Engineer: The target is a PIN domain nuclease from Verrucomicrobiae: MPFLLDTCAILFIAEGTTELSPETLRQIDAAPPGQVFVSAISLGELACLQDRGRITLTKHWRTWWDELLKFTGWICLPITDQVMAEAYSLPPPIHRDPADLSLIATARLERLTLVTTDRKILDYPHVATIS

The starting antibody Fv, numbered sequentially along each chain (HC, LC), is: VH: QVQLVQSGAEVKKPGASVKVSCKASGYTFILYFFSWVRQAPGQGLEWMGVIYYRGNTEYAQKLQGRVTMTTDTSTSTAYMELRSLRSDDTAVYYCARHTLFPKEVWGQGTTVTVSS VL: DIQMTQSPSSLSASVGDRVTITCRASEDIYSDLSWYQQKPGKAPKLLIYAASNLYTGVPSRFSGSGSGTDFTLTISSLQPEDFATYYCQQYNSLSTFGQGTKLEIK

Structure prediction before any mutation:
């Protein structure tokens, strides 16, 4: 089963924290090459967090992201016009955070299970999620 | 608390090999990597190389061909092997464990003495 | 290989003094630089990462600055426990330590 990680899930896994369930962590860690995805929207969120001093990384976010992908073998998916069209065509009820909409849209279009701890996304019935 | 415990001191002759171990305690591994750093008596720190979570490695150019770094994830242990030892390889060898966050733990050091 | 040139190689100062130590990289390393303190017989201790971020538990008298190729470690008011050797380390491409600065307290 292929996964898409939201921004918080990336940070939880990279830091080794326990916010994700042990079973979810086991499945992600055991996933074959090419089965774990991230979105370019998460790169933008990390850049914003670091610029505002809301997160402390070992490196500048540009090199941190490249190392993350190199170390994990995770695949970064682009934000395409198709993704954005899907994001703003999602069935209600929806919330309006553009990053969340982009992640949900990416998961739907690529048939991925979105890994998240966000209750609003977990409660959304039109995307596969796990936590 | 995470700790790194390194194997004990070694005395070797020129031309031999040494394999130093570095065992991590107290955590489950996902995205950790290990670096190795050595320090000859009275000298500065010298970076030797790194082994990443997926097992790929990068080594200092001067050590390329003589060093091999490996991990055993089932025992949470990193290894550094240095071959074709010379007297100028006499040093304290340190392992350090890193994450992609500013969390860093060092081993206690392993003294390797190369003498004829 | 990225070379790190550290200056001075040794330094004597009095308790209470402001001390600065510099590192220069042979090419742009952005902010991918750490400062370490090492006392005899001990493993190095991380002080500063990403050029300017104070590592957990390190006293606020330590600070780092710089980006690109020129970096500075500052100790604002030297304490007796600060006598040690200090190293910079770049980790932008592979890794390289500076040659060290021995700080002696008088």
């Amino acid at each position: 089963m292929p996964f898409l990680l939201d921004t918080c899930a990336i940070l939880f896994i990279a830091e080794g924290t326990t916010e994700l369930s042990p079973e979810t962590l086991r499945q992600i860690d055991a996933a074959p090459p090419g089965q774990v995805f991230v979105s370019a929207i998460s790169l933008g969120e990390l850049a914003c967090l670091q610029d505002r001093g809301r997160i402390t990384l070992t490196k500048h976010w540009r090199t941190w992201w490249d190392e993350l992908l190199k170390f994990t073998g995770w695949i970064c998916l682009p934000i395409t016009d198709q993704v954005m069209a899907e994001a703003y065509s999602l069935p209600p009820p929806i919330h309006r955070d553009p990053a969340d909409l982009s992640l949900i849209a990416t998961a739907r279009l690529e048939r991925l299970t979105l890994v998240t701890t966000d209750r609003k996304i977990l409660d959304y019935p039109h995307v596969a999620t796990i936590s | 608390q995470v700790q790194l415990v390194q194997s004990g001191a070694e005395v070797k002759k020129p031309g031999a090999s040494v394999k130093v171990s570095c065992k991590a305690s107290g955590y489950t591994f996902i995205l950790y990597f290990f670096s190795w750093v050595r320090q000859a008596p009275g000298q500065g720190l010298e970076w030797m190389g790194v082994i990443y979570y997926r097992g790929n490695t990068e080594y200092a150019q001067k050590l390329q061909g003589r060093v091999t770094m490996t991990t055993d994830t089932s025992t949470s242990t990193a290894y550094m092997e240095l071959r074709s030892l010379r007297s100028d390889d006499t040093a304290v060898y340190y392992c350090a464990r890193h994450t992609l966050f500013p969390k860093e733990v060092w081993g206690q050091g392993t003294t390797v003495t190369v003498s004829s | 290989d990225i070379q790190m040139t550290q200056s001075p190689s040794s330094l004597s100062a009095s308790v209470g003094d402001r001390v600065t130590i510099t590192c220069r990289a042979s090419e742009d390393i952005y902010s991918d630089l750490s400062w370490y303190q090492q006392k005899p017989g001990k493993a190095p201790k991380l002080l500063i990462y990403a050029a300017s971020n104070l590592y957990t538990g390190v006293p606020s008298r330590f600070s780092g600055s710089g980006s690109g190729t020129d970096f500075t470690l500052t100790i604002s008011s030297l304490q007796p426990e600060d006598f040690a050797t200090y190293y910079c380390q770049q980790y932008n491409s592979l890794s390289t330590f500076g040659q060290g600065t021995k700080l002696e307290i008088k």

Analyst: Every structure and outcome here is a prediction, with no affinity measurement behind it.

Engineer: Tag the HC Phe101→Met mutant: better, worse or tie?

Analyst: Better, as predicted. In CDR-H3, Phe packs against target Leu11, Ala14, Glu15, Leu57 and Trp64. Met keeps only Ala14, Glu15 and Leu57, so a flexible hydrophobic chain may simply fit more comfortably than a ring. It enters the running best.

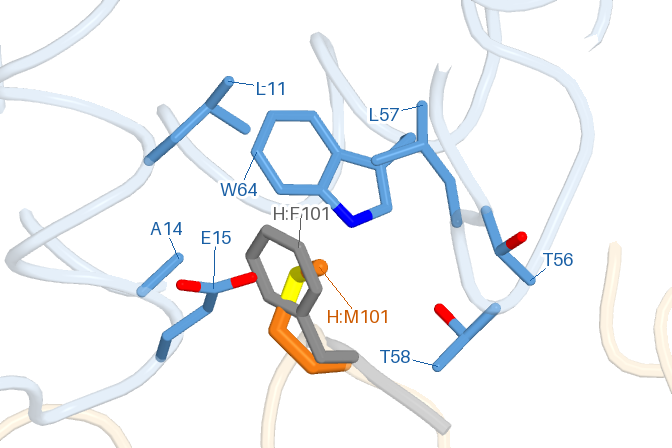
HC Phe101→Met near target Ala14, Glu15 and Leu57, with the old side chain gray, the new orange and target residues blue. Dashes in these pictures mark polar contacts in a single prediction; the discussion ignores those that don't recur across predictions.

Engineer: Does HC Arg54→Tyr do anything to binding?

Analyst: Yes, it's predicted to weaken it. Tyr preserves this CDR-H2 position's hydrogen bond to the target's Thr72 backbone and adds Gly73 packing, but LC Tyr30 loses target Arg62. The local contacts don't explain the decline.

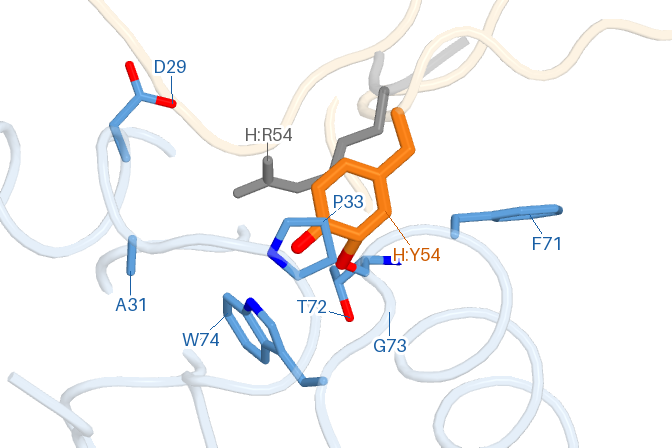
HC Arg54→Tyr beside target Thr72 and Gly73.

Engineer: I'm tempted to drop HC Arg54→Ser/HC Glu58→Leu/HC Leu100→Phe. Would I miss a better binder?

Analyst: No, it should bind about the same. Ser gives up the bond to target Thr72, and Leu the salt bridge to Lys70. Phe adds packing on target Ala14 and Phe71 and trades a Thr58 hydrogen bond for one to Ala14. Gains may offset losses, and the running best stands.

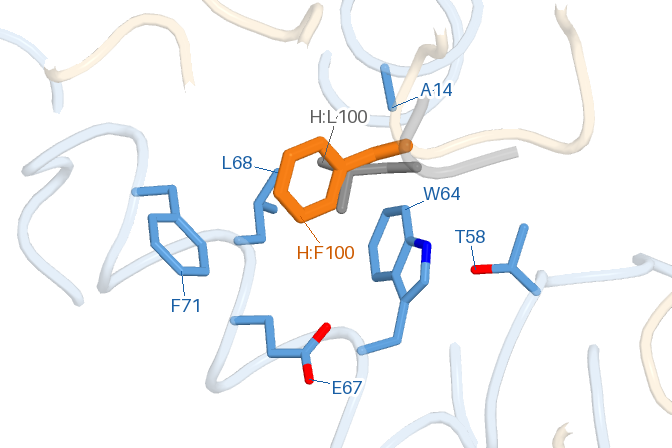
HC Leu100→Phe among target Ala14, Trp64, Leu68 and Phe71.

Engineer: Would binding be better or worse after HC Tyr32→Gly?

Analyst: Worse, the prediction says. Either residue only grazes target Phe71, yet LC Tyr30 loses target His60 and Arg62. Perhaps the ring supports CDR-H1, and glycine loosens the loop enough to shift the binder.

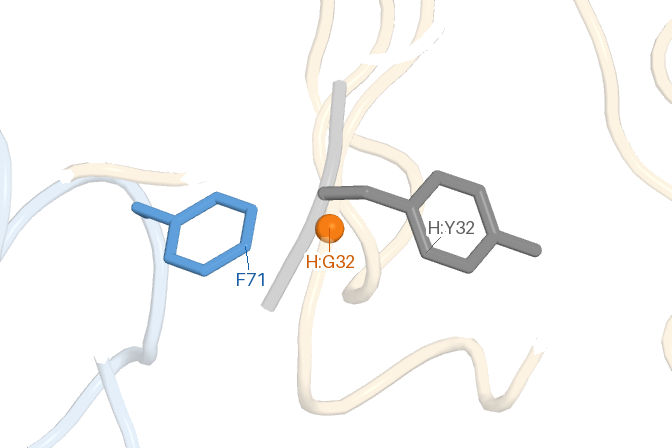
HC Tyr32→Gly near target Phe71.

Engineer: Is HC Asn56→Ser bad news for binding?

Analyst: No, it's computed as neutral and isn't adopted. Asn in CDR-H2 brushes target Lys70 and Phe71, while Ser makes no lasting contact. The HC Glu58 salt bridge to Lys70 also disappears, suggesting it contributes little.

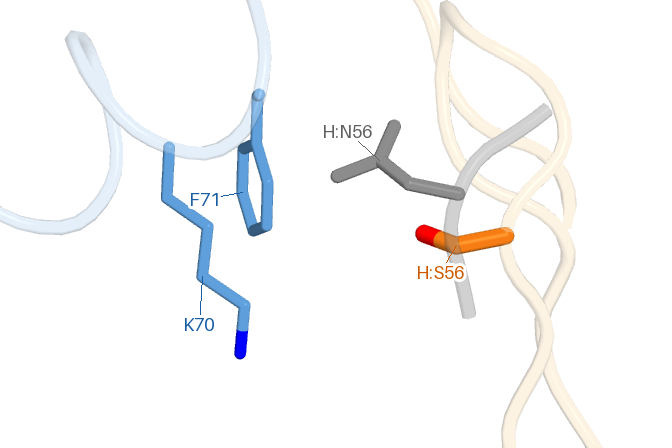
HC Asn56→Ser near target Lys70 and Phe71.

Engineer: Better, worse or tie for HC Phe29→Tyr?

Analyst: Better in the model, so it joins the running best. This CDR-H1 residue goes from skimming target Gly16 to packing against it, and HC Lys103 gains a hydrogen bond to the target's Glu15 backbone. The added hydroxyl may suit the exposed backbone of this loop.

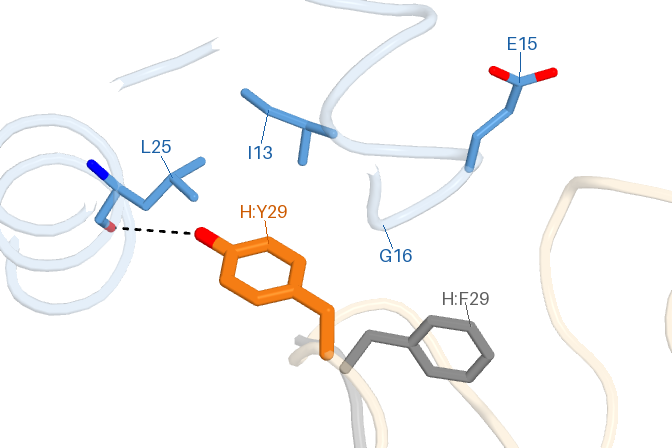
HC Phe29→Tyr beside target Glu15 and Gly16.

Engineer: Does HC Tyr52→Val/HC Tyr53→Phe/HC Leu100→Tyr change anything?

Analyst: Yes, predicted binding weakens sharply. Val loses the hydrogen bond to target Glu67 and packing on Lys70, and Phe hardly reaches Phe71. HC Tyr100 gains target Ala14 and Phe71 but loses Thr58, Glu67 and Leu68. HC Leu31 and Phe33 also leave Phe71. Grip on that helix seems to suffer, though no single substitution can be blamed.

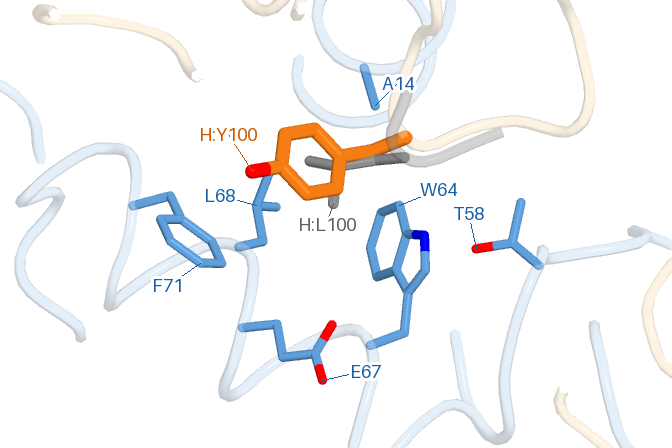
HC Leu100→Tyr among target Ala14, Trp64, Glu67 and Phe71.

Engineer: If I skip HC Asn56→Ser on the updated running best, do I miss an improvement?

Analyst: No, expected binding is again about the same. Only a faint touch on target Lys70 goes, so Asn stays.

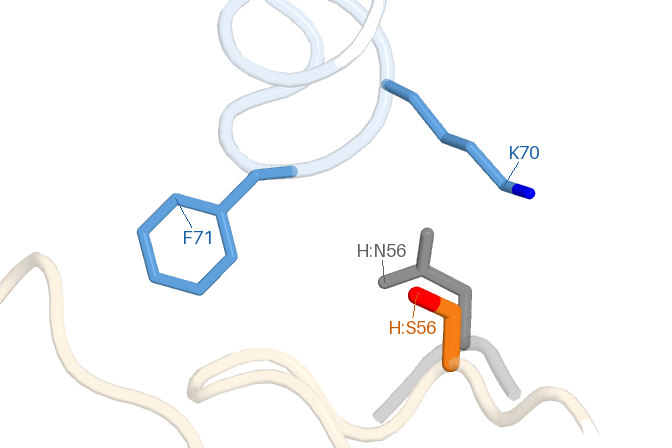
HC Asn56→Ser beside target Lys70 and Phe71.

Engineer: Better or worse after HC Leu100→Gly/LC Tyr30→Phe/LC Ser31→Ala?

Analyst: Far worse, by prediction. Gly retains backbone hydrogen bonds to target Thr58 and Trp64 but has no side chain to pack on Trp64, Glu67 and Leu68. In CDR-L1, Phe and Ala lose target His60, and Phe loses Arg62. LC Asp32 also sheds its hydrogen bonds. Stripping two patches together probably explains the size of the drop.

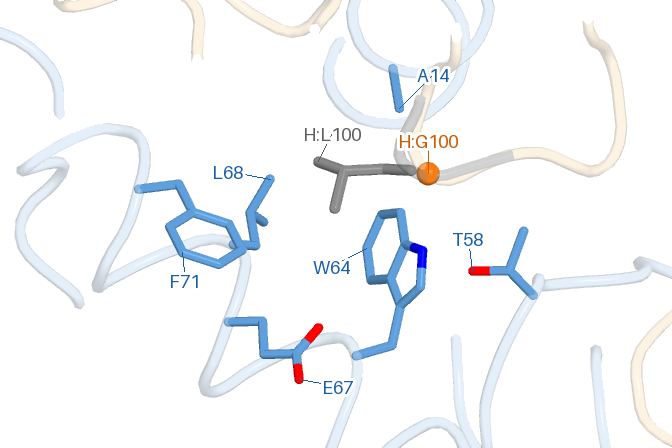
HC Leu100→Gly near target Thr58, Trp64 and Leu68.

Engineer: Honestly, is LC Tyr30→Trp bad for binding?

Analyst: No, it's predicted to be neutral, so Tyr remains. Trp still packs on target His60 and Arg62 without the Arg62 hydrogen bond, which suggests that bond is dispensable.

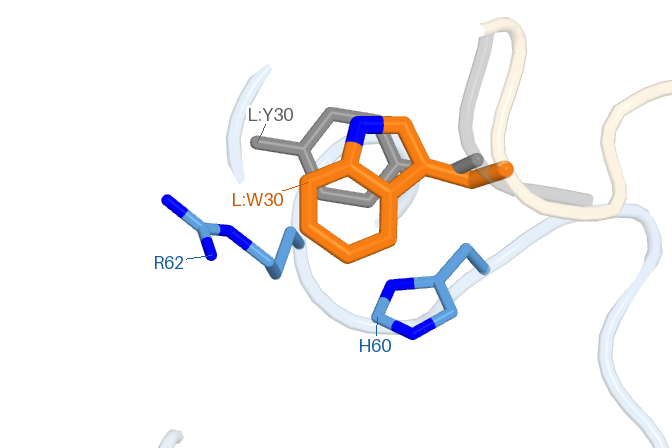
LC Tyr30→Trp against target His60 and Arg62.

Engineer: How would you tag HC Tyr32→Phe/HC Phe33→Tyr/LC Tyr30→Leu?

Analyst: A predicted tie, and none carries forward. HC Phe32 still just grazes target Phe71, while HC Tyr33 keeps Phe71 packing and adds a hydrogen bond to Glu67. LC Leu30 covers target His60 and Arg62 without hydrogen bonding, so a ring seems optional there.

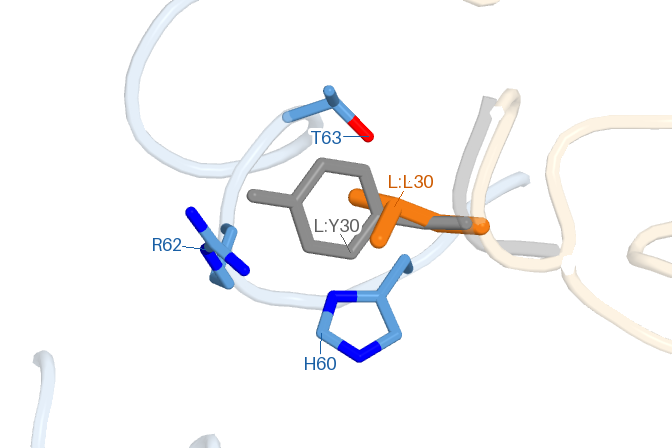
LC Tyr30→Leu beside target His60 and Arg62.

Engineer: Does HC Leu100→Tyr do anything on its own?

Analyst: Yes, it weakens modelled binding. Tyr gains packing and a backbone hydrogen bond at target Ala14, but loses packing on Trp64 and Glu67 and the Thr58 bond. HC Leu31 and Phe33 come off target Phe71, so the larger ring may unsettle its neighbors in this setting.

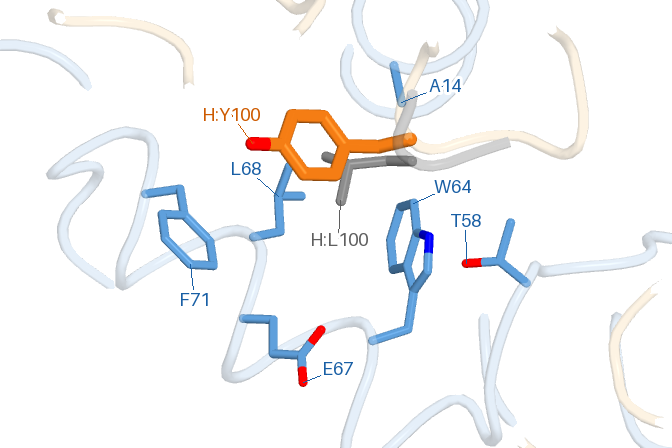
HC Leu100→Tyr near target Ala14, Trp64 and Leu68.

Engineer: I'm tempted to drop HC Tyr52→Arg/HC Leu100→Tyr/LC Asp32→Glu. Would that cost me a better binder?

Analyst: Yes, keep it. It's predicted to bind better and becomes the running best. Arg retains target Phe71 while giving up Glu67 and Lys70. HC Tyr100 makes the same contacts as it does alone, and HC Asn56 now packs on Phe71. The longer LC Glu32 swaps hydrogen bonds to target His60 and Thr63 for a salt bridge with Lys59. Since HC Tyr100 alone is unfavorable, the gain seems to depend on one or both partners.

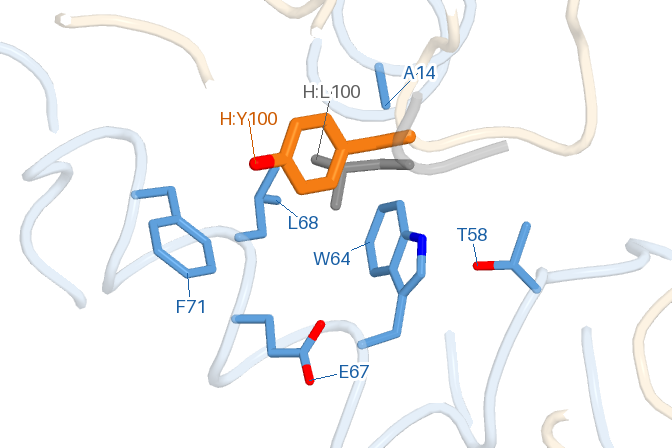
HC Leu100→Tyr with target Ala14, Trp64, Leu68 and Phe71.

Engineer: Would binding be better or worse after reverting with HC Arg52→Tyr?

Analyst: Worse, according to the prediction, so Arg stays and does help in this background. Both residues pack on target Phe71, and the reversion even adds LC Ala50 packing on Thr58, so contacts don't reveal why.

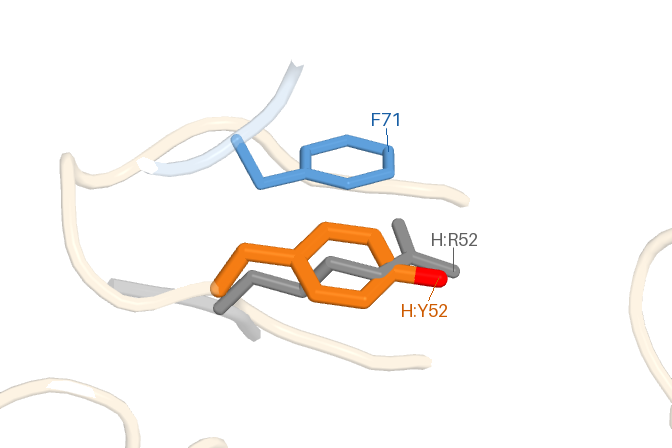
HC Arg52→Tyr beside target Phe71.

Engineer: Which design comes out best overall?

Analyst: The one with HC Phe29→Tyr/HC Tyr52→Arg/HC Leu100→Tyr/HC Phe101→Met/LC Asp32→Glu. It's predicted to bind far better than the start, with a confidently modelled interface: VH: QVQLVQSGAEVKKPGASVKVSCKASGYTYILYFFSWVRQAPGQGLEWMGVIRYRGNTEYAQKLQGRVTMTTDTSTSTAYMELRSLRSDDTAVYYCARHTYMPKEVWGQGTTVTVSS VL: DIQMTQSPSSLSASVGDRVTITCRASEDIYSELSWYQQKPGKAPKLLIYAASNLYTGVPSRFSGSGSGTDFTLTISSLQPEDFATYYCQQYNSLSTFGQGTKLEIK

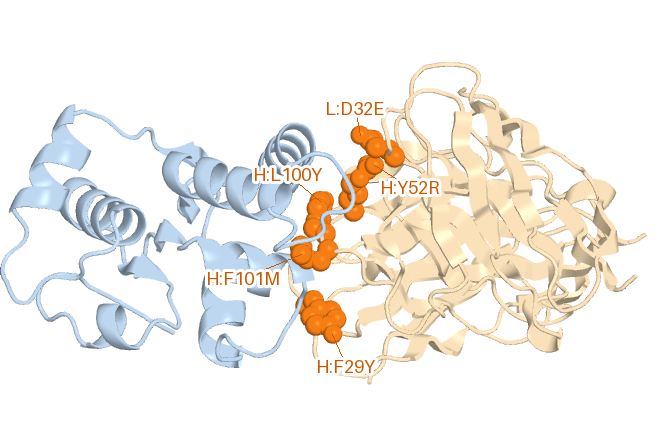
The final complex, with the target pale blue, the binder pale orange and side chains that differ from the start as orange spheres.

Engineer: So what does this target want from a binder?

Analyst: The predictions favor hydrophobic CDR-H3 side chains over target Leu11, Ala14, Leu57 and Leu68, with backbone hydrogen bonds to Ala14 and Trp64. That means flexible Met at HC 101, and Leu at HC 100, or Tyr when accompanied by HC Arg52 and LC Glu32.

Around that core, they favor HC Tyr29 against target Gly16, HC Arg52 on Phe71, and HC Ile30 and Leu31 on Ile13. The best model also pairs HC Lys103 with target Glu15 and LC Glu32 with Lys59, and hydrogen bonds HC Tyr53 to Asp29, HC Arg54 to Thr72 and LC Tyr91 to Thr58, though these bonds' individual worth is unresolved. HC 56 tolerates Ser, and LC 30 tolerates Trp.

They disfavor Gly at HC 32, Tyr at HC 54, Tyr at HC 100 by itself, and trimming several contacting side chains at once.